# A minibinder on the helices and strands of an AraC effector-binding domain

The surface this binder covers is a mixed one, with a methionine-bearing helix, strands carrying aromatic side chains, and polar loops around the edge. It belongs to an AraC effector-binding domain-containing protein from Mucilaginibacter.

Target sequence: MLSTPVITNYPERPYVAIEKSVKQPDIGNELPPLHGKLYQWLAAKGLSSTEPPFFRYLAYNNGELLVRVGLSTTEKLESDGEVIADAFPAGNYAELIHAGNYNGLMHAHMALESWVKDNGYREQLSPSTNGCTWGGRTEFYLNDCTELPNPADWQTKVSFLLAEH

Starting binder, 75 residues: KKYTASITKLGDDFVLFEIKDEDGNVVIDSSDFFLEVSYNELIKDLPNLSPEEKQAKAEELAKEFLAMYLEIKAR

In silico complex, binder last:
């Protein structure tokens, strides 16, 4: 199930993340545990994150995805070892909600890409021969899947940074 | 309106596609939308396949992507 896409303007939004280059088959095994590391890192500083955890996809090249596994913060922190402190750029984002198992997220990304093009917007991206770099394609996991045993009830917000238009 | 999908690159553990309209315009380039958790389930066996099996699987995936695109356009 896909919601109707919307354009949302956001201010700069700080976060902390661990950045990893992974092959697509390895995402499900290698990336989710990094949220746990980030929650522990925040807790050691007396901080927490109550916003949805996310994967922010920045680039693809020859089967390797550059992904930031991240947690939103209320203020911008400082980077520390493998933990990157950064922010989502201020700007316009095209967004939709996908309801269902994560195996439907490819359809959600394709639908949002098509909608962006069909409605005269431009995504912030730079294509190359073997991949691309995005301004950021982000999946926000709106529910705790450990609390919702039926995958049909899972909700994911898909968010694409748009170019100026 | 007729659309076609084709494989633009086939690697050990990834496949790149494009979808073109009947005039030859690229309407989807899979390098623009490579998808994360759910795409992993579609391609997880690619590294274990022979070259001929990889080609056959990639063609199957191209048909699935075309079907997804056509479903989106029909909405």
């Amino acid at each position: 199930m896909l919601s109707t896409p919307v354009i949302t303007n956001y201010p700069e939004r700080p976060y902390v993340a661990i950045e990893k280059s992974v092959k697509q088959p390895d995402i499900g095994n290698e990336l989710p545990p990094l949220h746990g590391k980030l929650y522990q890192w925040l807790a050691a500083k007396g901080l927490s994150s109550t916003e949805p955890p996310f994967f922010r996809y920045l680039a693809y090249n020859n089967g390797e995805l550059l992904v930031r596994v991240g947690l939103s913060t209320t203020e911008k922190l400082e980077s520390d070892g493998e933990v990157i402190a950064d922010a989502f750029p201020a700007g316009n984002y095209a967004e939709l909600i996908h309801a269902g198992n994560y195996n439907g997220l490819m359809h959600a990304h394709m639908a949002l890409e098509s909608w962006v093009k069909d409605n005269g917007y431009r995504e912030q991206l730079s294509p190359s021969t073997n991949g691309c770099t995005w301004g950021g394609r982000t999946e926000f996991y709106l529910n705790d899947c450990t609390e919702l045993p039926n995958p049909a009830d899972w909700q994911t917000k898909v968010s694409f940074l748009l170019a100026e238009h | 309106k007729k659309y076609t999908a084709s494989i633009t690159k086939l690697g050990d553990d990834f496949v790149l596609f494009e979808i073109k309209d009947e005039d030859g315009n690229v309407v989807i380039d899979s390098s623009d939308f490579f998808l994360e958790v759910s795409y992993n389930e579609l391609i997880k066996d690619l590294p274990n396949l022979s070259p001929e099996e990889k080609q056959a699987k990639a063609e199957e995936l191209a048909k699935e992507f075309l079907a997804m695109y056509l479903e989106i356009k029909a909405r």

All structures here are computed, and every change in binding is a prediction rather than a measurement. Each round alters the baseline, the best design so far. Substituted residues always belong to the binder, and the residues they touch belong to the target.

## The aromatic contacts

Q: Round 1 makes F14L and F65L. F14 lies in a loop against the target's N62 and G63, while F65, in helix 3, rests on M106 and M110. What happens when both rings become leucines?

A: The pair is predicted to weaken binding, and the baseline stays. The variant has no reliable pose, so its contacts are unknown. Leucine may cover these surfaces less well than a flat ring, but either substitution could be responsible.

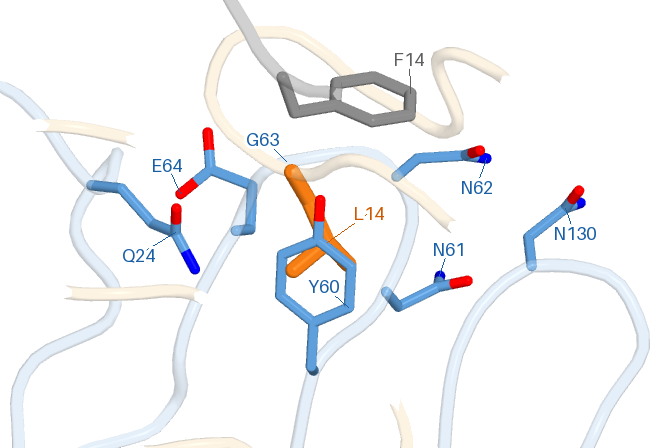
F14L overlaid on the baseline pose near the target's Y60, N62, G63 and N130, with the old side chain gray, the new one orange and target residues blue. Here and below, any dashes link polar atoms that lie close in one sampled model; some don't hold up in repeat predictions, and the text doesn't count them.

Q: Round 2 tries F34A in helix 1, where the phenylalanine touches the target's Q24, Y60 and L65. What does removing the ring do?

A: Predicted binding weakens, and F34 remains. No dependable pose emerges. A methyl group buries much less surface than a ring, and this baseline may rely on that burial.

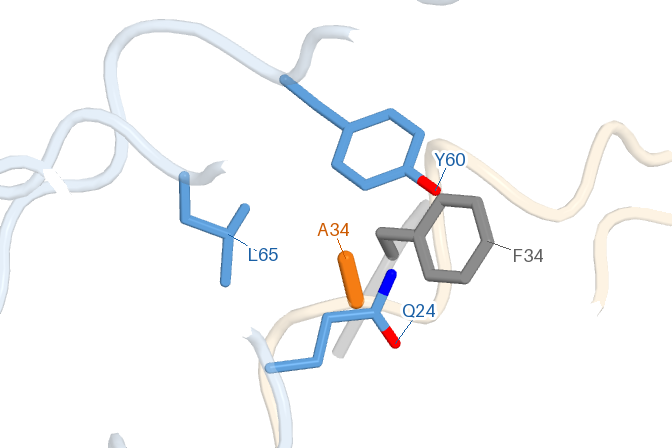
F34A beside the target's Q24, Y60 and L65.

Q: Round 3 combines F14P with E71D. F14 sits on N62 and G63, and E71, in helix 3, only grazes the target's H107. How does this pair fare?

A: It is predicted to weaken binding and is dropped. Its placement is uncertain. Proline removes the aromatic face and restricts the loop, while aspartate suits a helix less well than glutamate, so both are plausible causes.

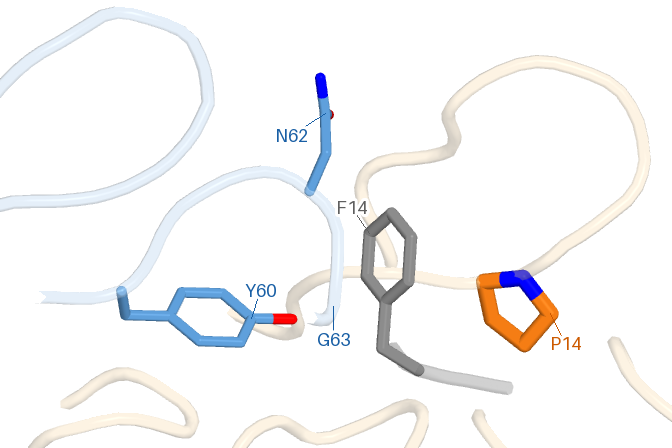
F14P overlaid on the baseline pose, with the target's Y60, N62 and G63.

## Helix 1 and the target's methionines

Q: Round 4 brings D13E and E36V. The loop residue D13 forms a salt bridge with the target's K23. E36, in helix 1, packs and hydrogen bonds with H109 but also lies against the like-charged E139. What is the net effect?

A: Predicted binding is essentially unchanged, so the baseline stands. Glutamate keeps the charge at 13, and valine gives up both hydrogen bonding and possible repulsion at 36. Those effects might cancel, though there is no trustworthy pose to check.

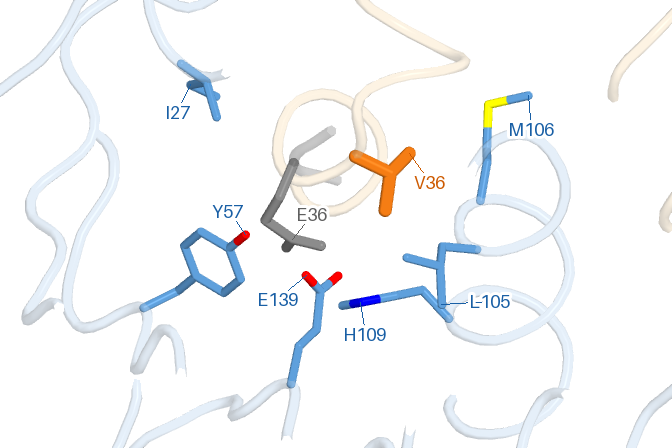
E36V among the target's I27, Y57, M106, H109 and E139.

Q: Round 5 makes S38P. This helix 1 serine hydrogen bonds to the target backbone at Y102 and M106 and touches N103. What follows?

A: Weaker binding is predicted, and the serine stays. The pose is unresolved. Proline has neither a hydroxyl nor a backbone NH to donate, so it probably forfeits those bonds and may distort the helix.

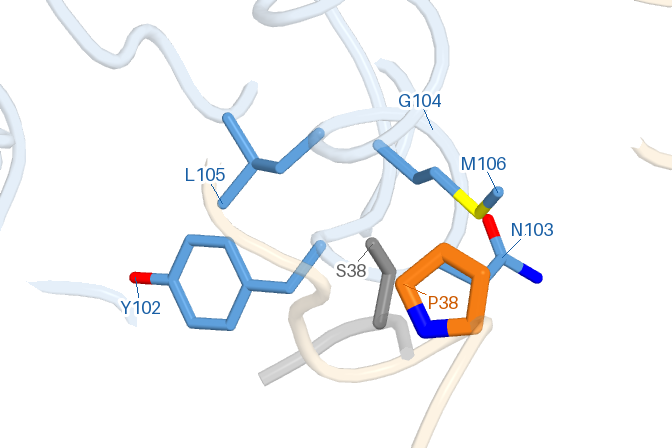
S38P next to the target's stretch from Y102 to M106.

Q: Round 6 pairs K9F with F65Y. K9, on strand 1, hydrogen bonds to the target's N130, and F65 lies on M106 and M110. How do the new aromatics do?

A: Together they are predicted to weaken binding, and neither is kept. The model cannot place the variant with confidence. Phenylalanine cannot replace lysine's hydrogen bond, and tyrosine may bring a hydroxyl into nonpolar surroundings, but the two are not tested separately.

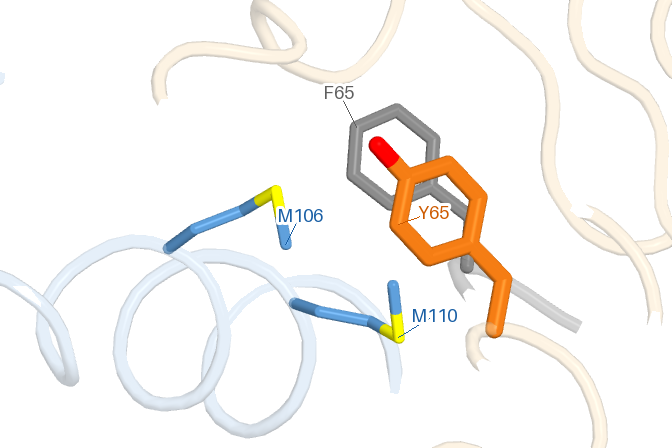
F65Y with the target's M106 and M110.

Q: Round 7 tries L35E in helix 1, where leucine packs against the target's M106 and H109. What does a charge do here?

A: The prediction is weaker binding, so L35 stays. No firm pose is available. Burying a carboxylate costs it its water, and the site probably prefers leucine's nonpolar, branched shape.

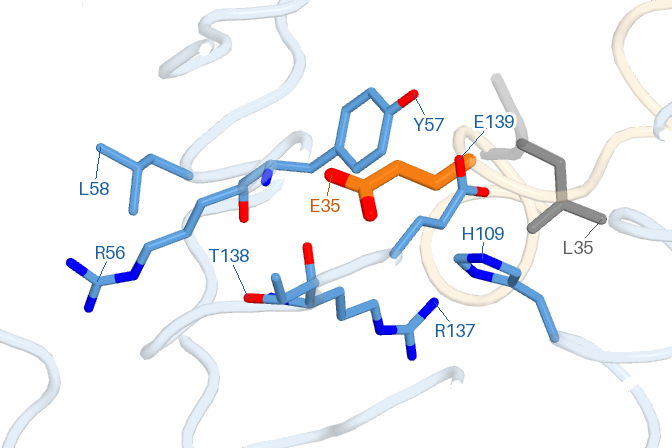
L35E overlaid on the baseline pose near the target's Y57, H109, R137 and E139.

Q: Round 8 makes V37D and F65I. V37, in helix 1, just brushes the target's Y102, while F65 covers M106 and M110. Which way does binding move?

A: It is predicted to hold about level, and the baseline is retained. D37 hydrogen bonds to N103, while I65 only skims the methionines. The binder also shifts: its S30 meets Y60 and its S31 meets W134, but its F34 leaves Y60 and its F14 leaves G63. Gains and losses may balance.

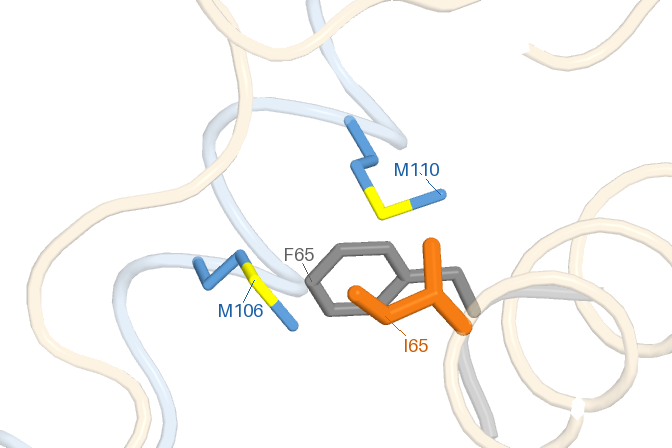
F65I with the target's M106 and M110.

Q: Round 9 joins F14A to E36K. F14 touches N62 and G63, and E36 bonds to H109 close to the acidic E139. What comes of trimming one and reversing the other's charge?

A: Binding is predicted to weaken, and both are discarded. Lysine might be expected to suit E139, but no reliable pose shows such a pairing, and losing the F14 ring could mask any benefit.

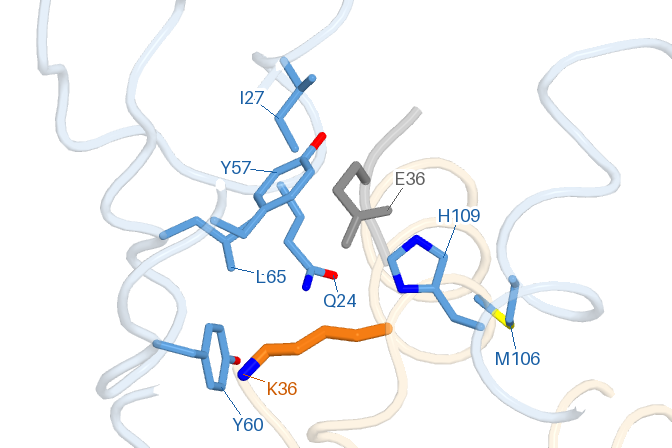
E36K overlaid on the baseline pose near the target's Y57, M106 and H109.

## The target's helix and neighbouring loops

Q: Round 10 makes D32H and M68D. D32, in helix 1, sits near the like-charged E113, touches L125 and forms backbone hydrogen bonds with W134 and R137. M68, in helix 3, packs on M106, H107 and M110. What results when one acid goes and another arrives?

A: The pair is predicted to strengthen binding and enters the baseline. H32 hydrogen bonds to E113, packs against it, L125 and C132, and keeps the backbone bond to R137. D68 hydrogen bonds to H107 and still touches M106. Replacing repulsion with a hydrogen bond is an attractive explanation, but the credit cannot be divided. Elsewhere, the binder's F34 trades Y60 for Y57 and H109, and its E36 leaves E139 and loses its bond to H109.

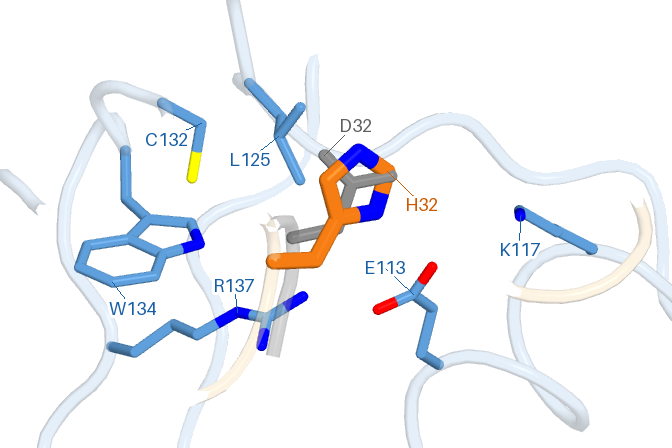
D32H among the target's E113, L125, C132, W134 and R137.

Q: Round 11 tries L16I and V37M. L16, on strand 2, now touches the target's N130, and V37 has no consistent partner. What do these nonpolar swaps do?

A: They are predicted to strengthen binding greatly, and both are carried forward. I16 stays on N130, M37 reaches N103, and the binder's D13 gains packing on K23. Isoleucine generally favors strands and methionine suits helices better than valine, which may steady the fold. The modest contact changes do not explain so large a gain.

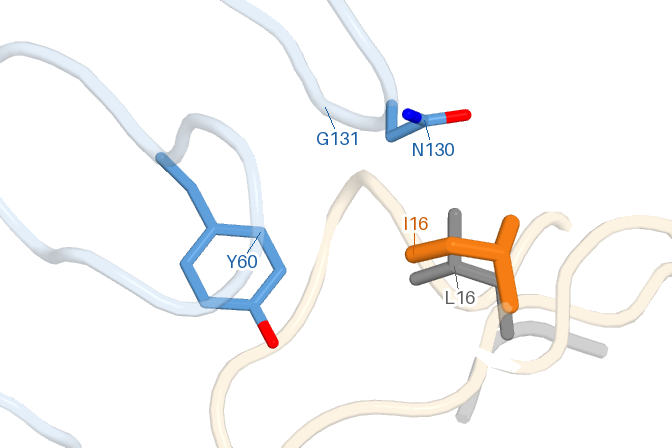
L16I near the target's Y60, N130 and G131.

Q: Round 12 makes two loop substitutions, F14D and N40Q. F14 now spans the target's N62, G63 and N130, and N40 touches P25. How does the more polar design fare?

A: A large weakening of binding is predicted, and it is set aside. Q40 packs on Q24 and P25 and bonds to the Q24 backbone, but D14 hardly reaches the target. The binder's K9 and I16 lose N130, and its D13 loses packing on K23. The F14 ring may support this whole edge, although N40Q cannot be excluded as a cause.

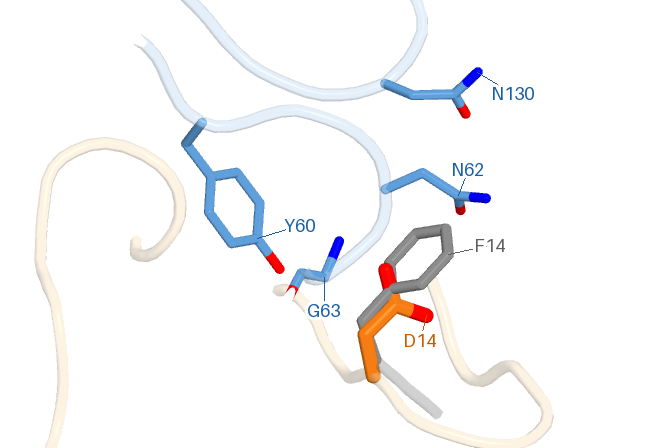
F14D with the target's Y60, N62, G63 and N130.

## Helix 1 between the target's strands and helix

Q: Round 13 tests E36T alone. In this baseline, E36 makes only glancing contact with the target's Q24 and Y102. What does threonine do?

A: It is predicted to weaken binding, so E36 remains. T36 gains packing on M106, so the contacts do not account for the loss. Threonine is a poorer helix former, though the similarly branched valine showed no net cost alongside D13E.

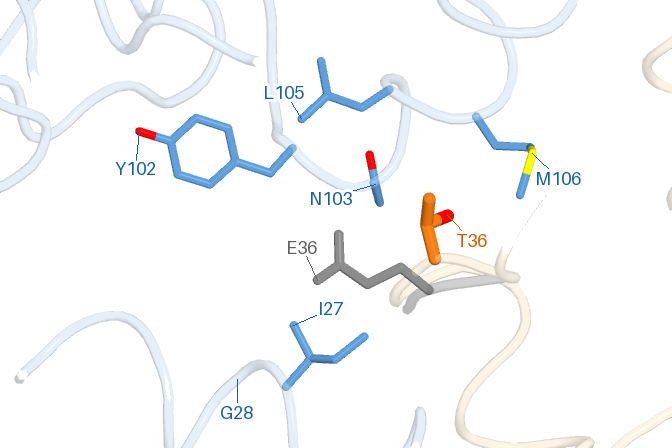
E36T near the target's I27, Y102, L105 and M106.

Q: Round 14 returns to F34A. The ring now lies among the target's Q24, I27, Y57, L65, H109 and W134. What does removing it do in this setting?

A: This time it is predicted to strengthen binding, and A34 joins the baseline. Alanine touches Y60, while the binder's S31 gains Y60, its L35 gains Y57 and its E36 gains L105. The smaller side chain may let helix 1 settle differently. Since the same substitution was unfavorable in round 2, its value appears to depend on the changes adopted in between.

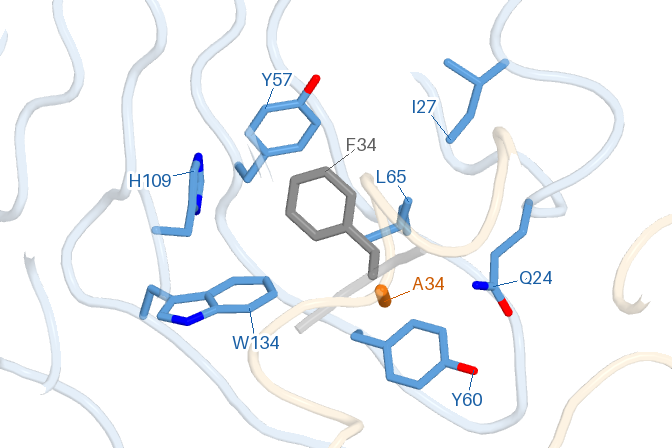
F34A among the target's Q24, I27, Y57, Y60, L65, H109 and W134.

Q: Round 15 combines V15T with L35M. V15, on strand 2, has no lasting target contact, and L35 now rests on the target's Y57 and L65. What do two conservative substitutions do?

A: Predicted binding weakens sharply, and neither is adopted. There is no dependable pose. Flexible methionine may fit less snugly than leucine, or threonine may disturb the binder's own packing.

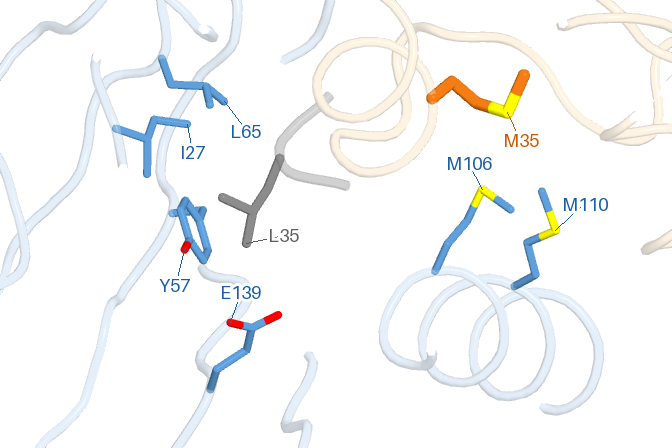
L35M overlaid on the baseline pose near the target's I27, Y57, L65 and M106.

Q: Round 16 makes H32R and E36T. H32 bonds to the target's E113 and packs on L125 and C132. E36 now touches L105 and M106 and bonds to H109, near E139. What is the result?

A: The pair is predicted to weaken binding greatly, and the baseline holds. R32 forms a salt bridge with E113, but loses C132 and approaches the positive K117 and R137. T36 touches L105 and H109 without the hydrogen bond, and the binder's K9 and F14 leave N130. Repulsion may offset the salt bridge, but E36T was already unfavorable alone, so arginine's share is unclear.

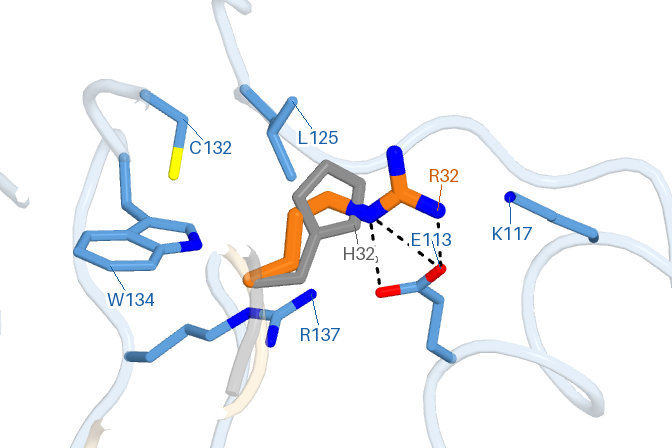
H32R among the target's E113, K117, L125, C132 and R137.

## The whole interface

The best design overall carries L16I, D32H, F34A, V37M and M68D. It has a confidently modelled interface and is predicted to bind far more strongly than the starting design.

Final binder: KKYTASITKLGDDFVIFEIKDEDGNVVIDSSHFALEMSYNELIKDLPNLSPEEKQAKAEELAKEFLADYLEIKAR

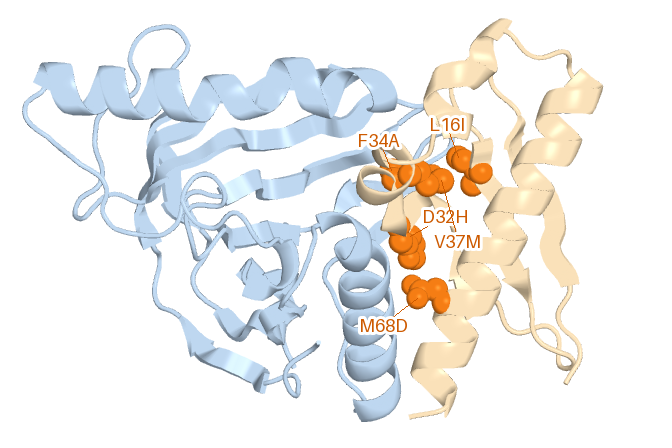
The final complex, with the target pale blue, the binder pale orange and the side chains that differ from the start as orange spheres.

The predictions favor nonpolar cover over the target's M106 and M110, with the binder's F65 on both and its I28, F33 and I72 on M110. They also favor leucine at binder position 35 against Y57 and L65, and a ring at 14 across N62, G63 and N130. Every variant lacking F14 fares worse, although each carries a second substitution. Alanine at 34 is preferred only in the later setting.

Among the binder's polar residues, the predictions favor histidine at 32, facing an E113 that has positive neighbours, and glutamate over threonine at 36, beside H109. Its D13 and K73 make salt bridges to the target's K23 and D118. I16, M37 and D68 arrive in favorable pairs, with their individual value unresolved. The clearest things to avoid are an acid at 35, proline at 38 and threonine at 36, each predicted to weaken binding on its own.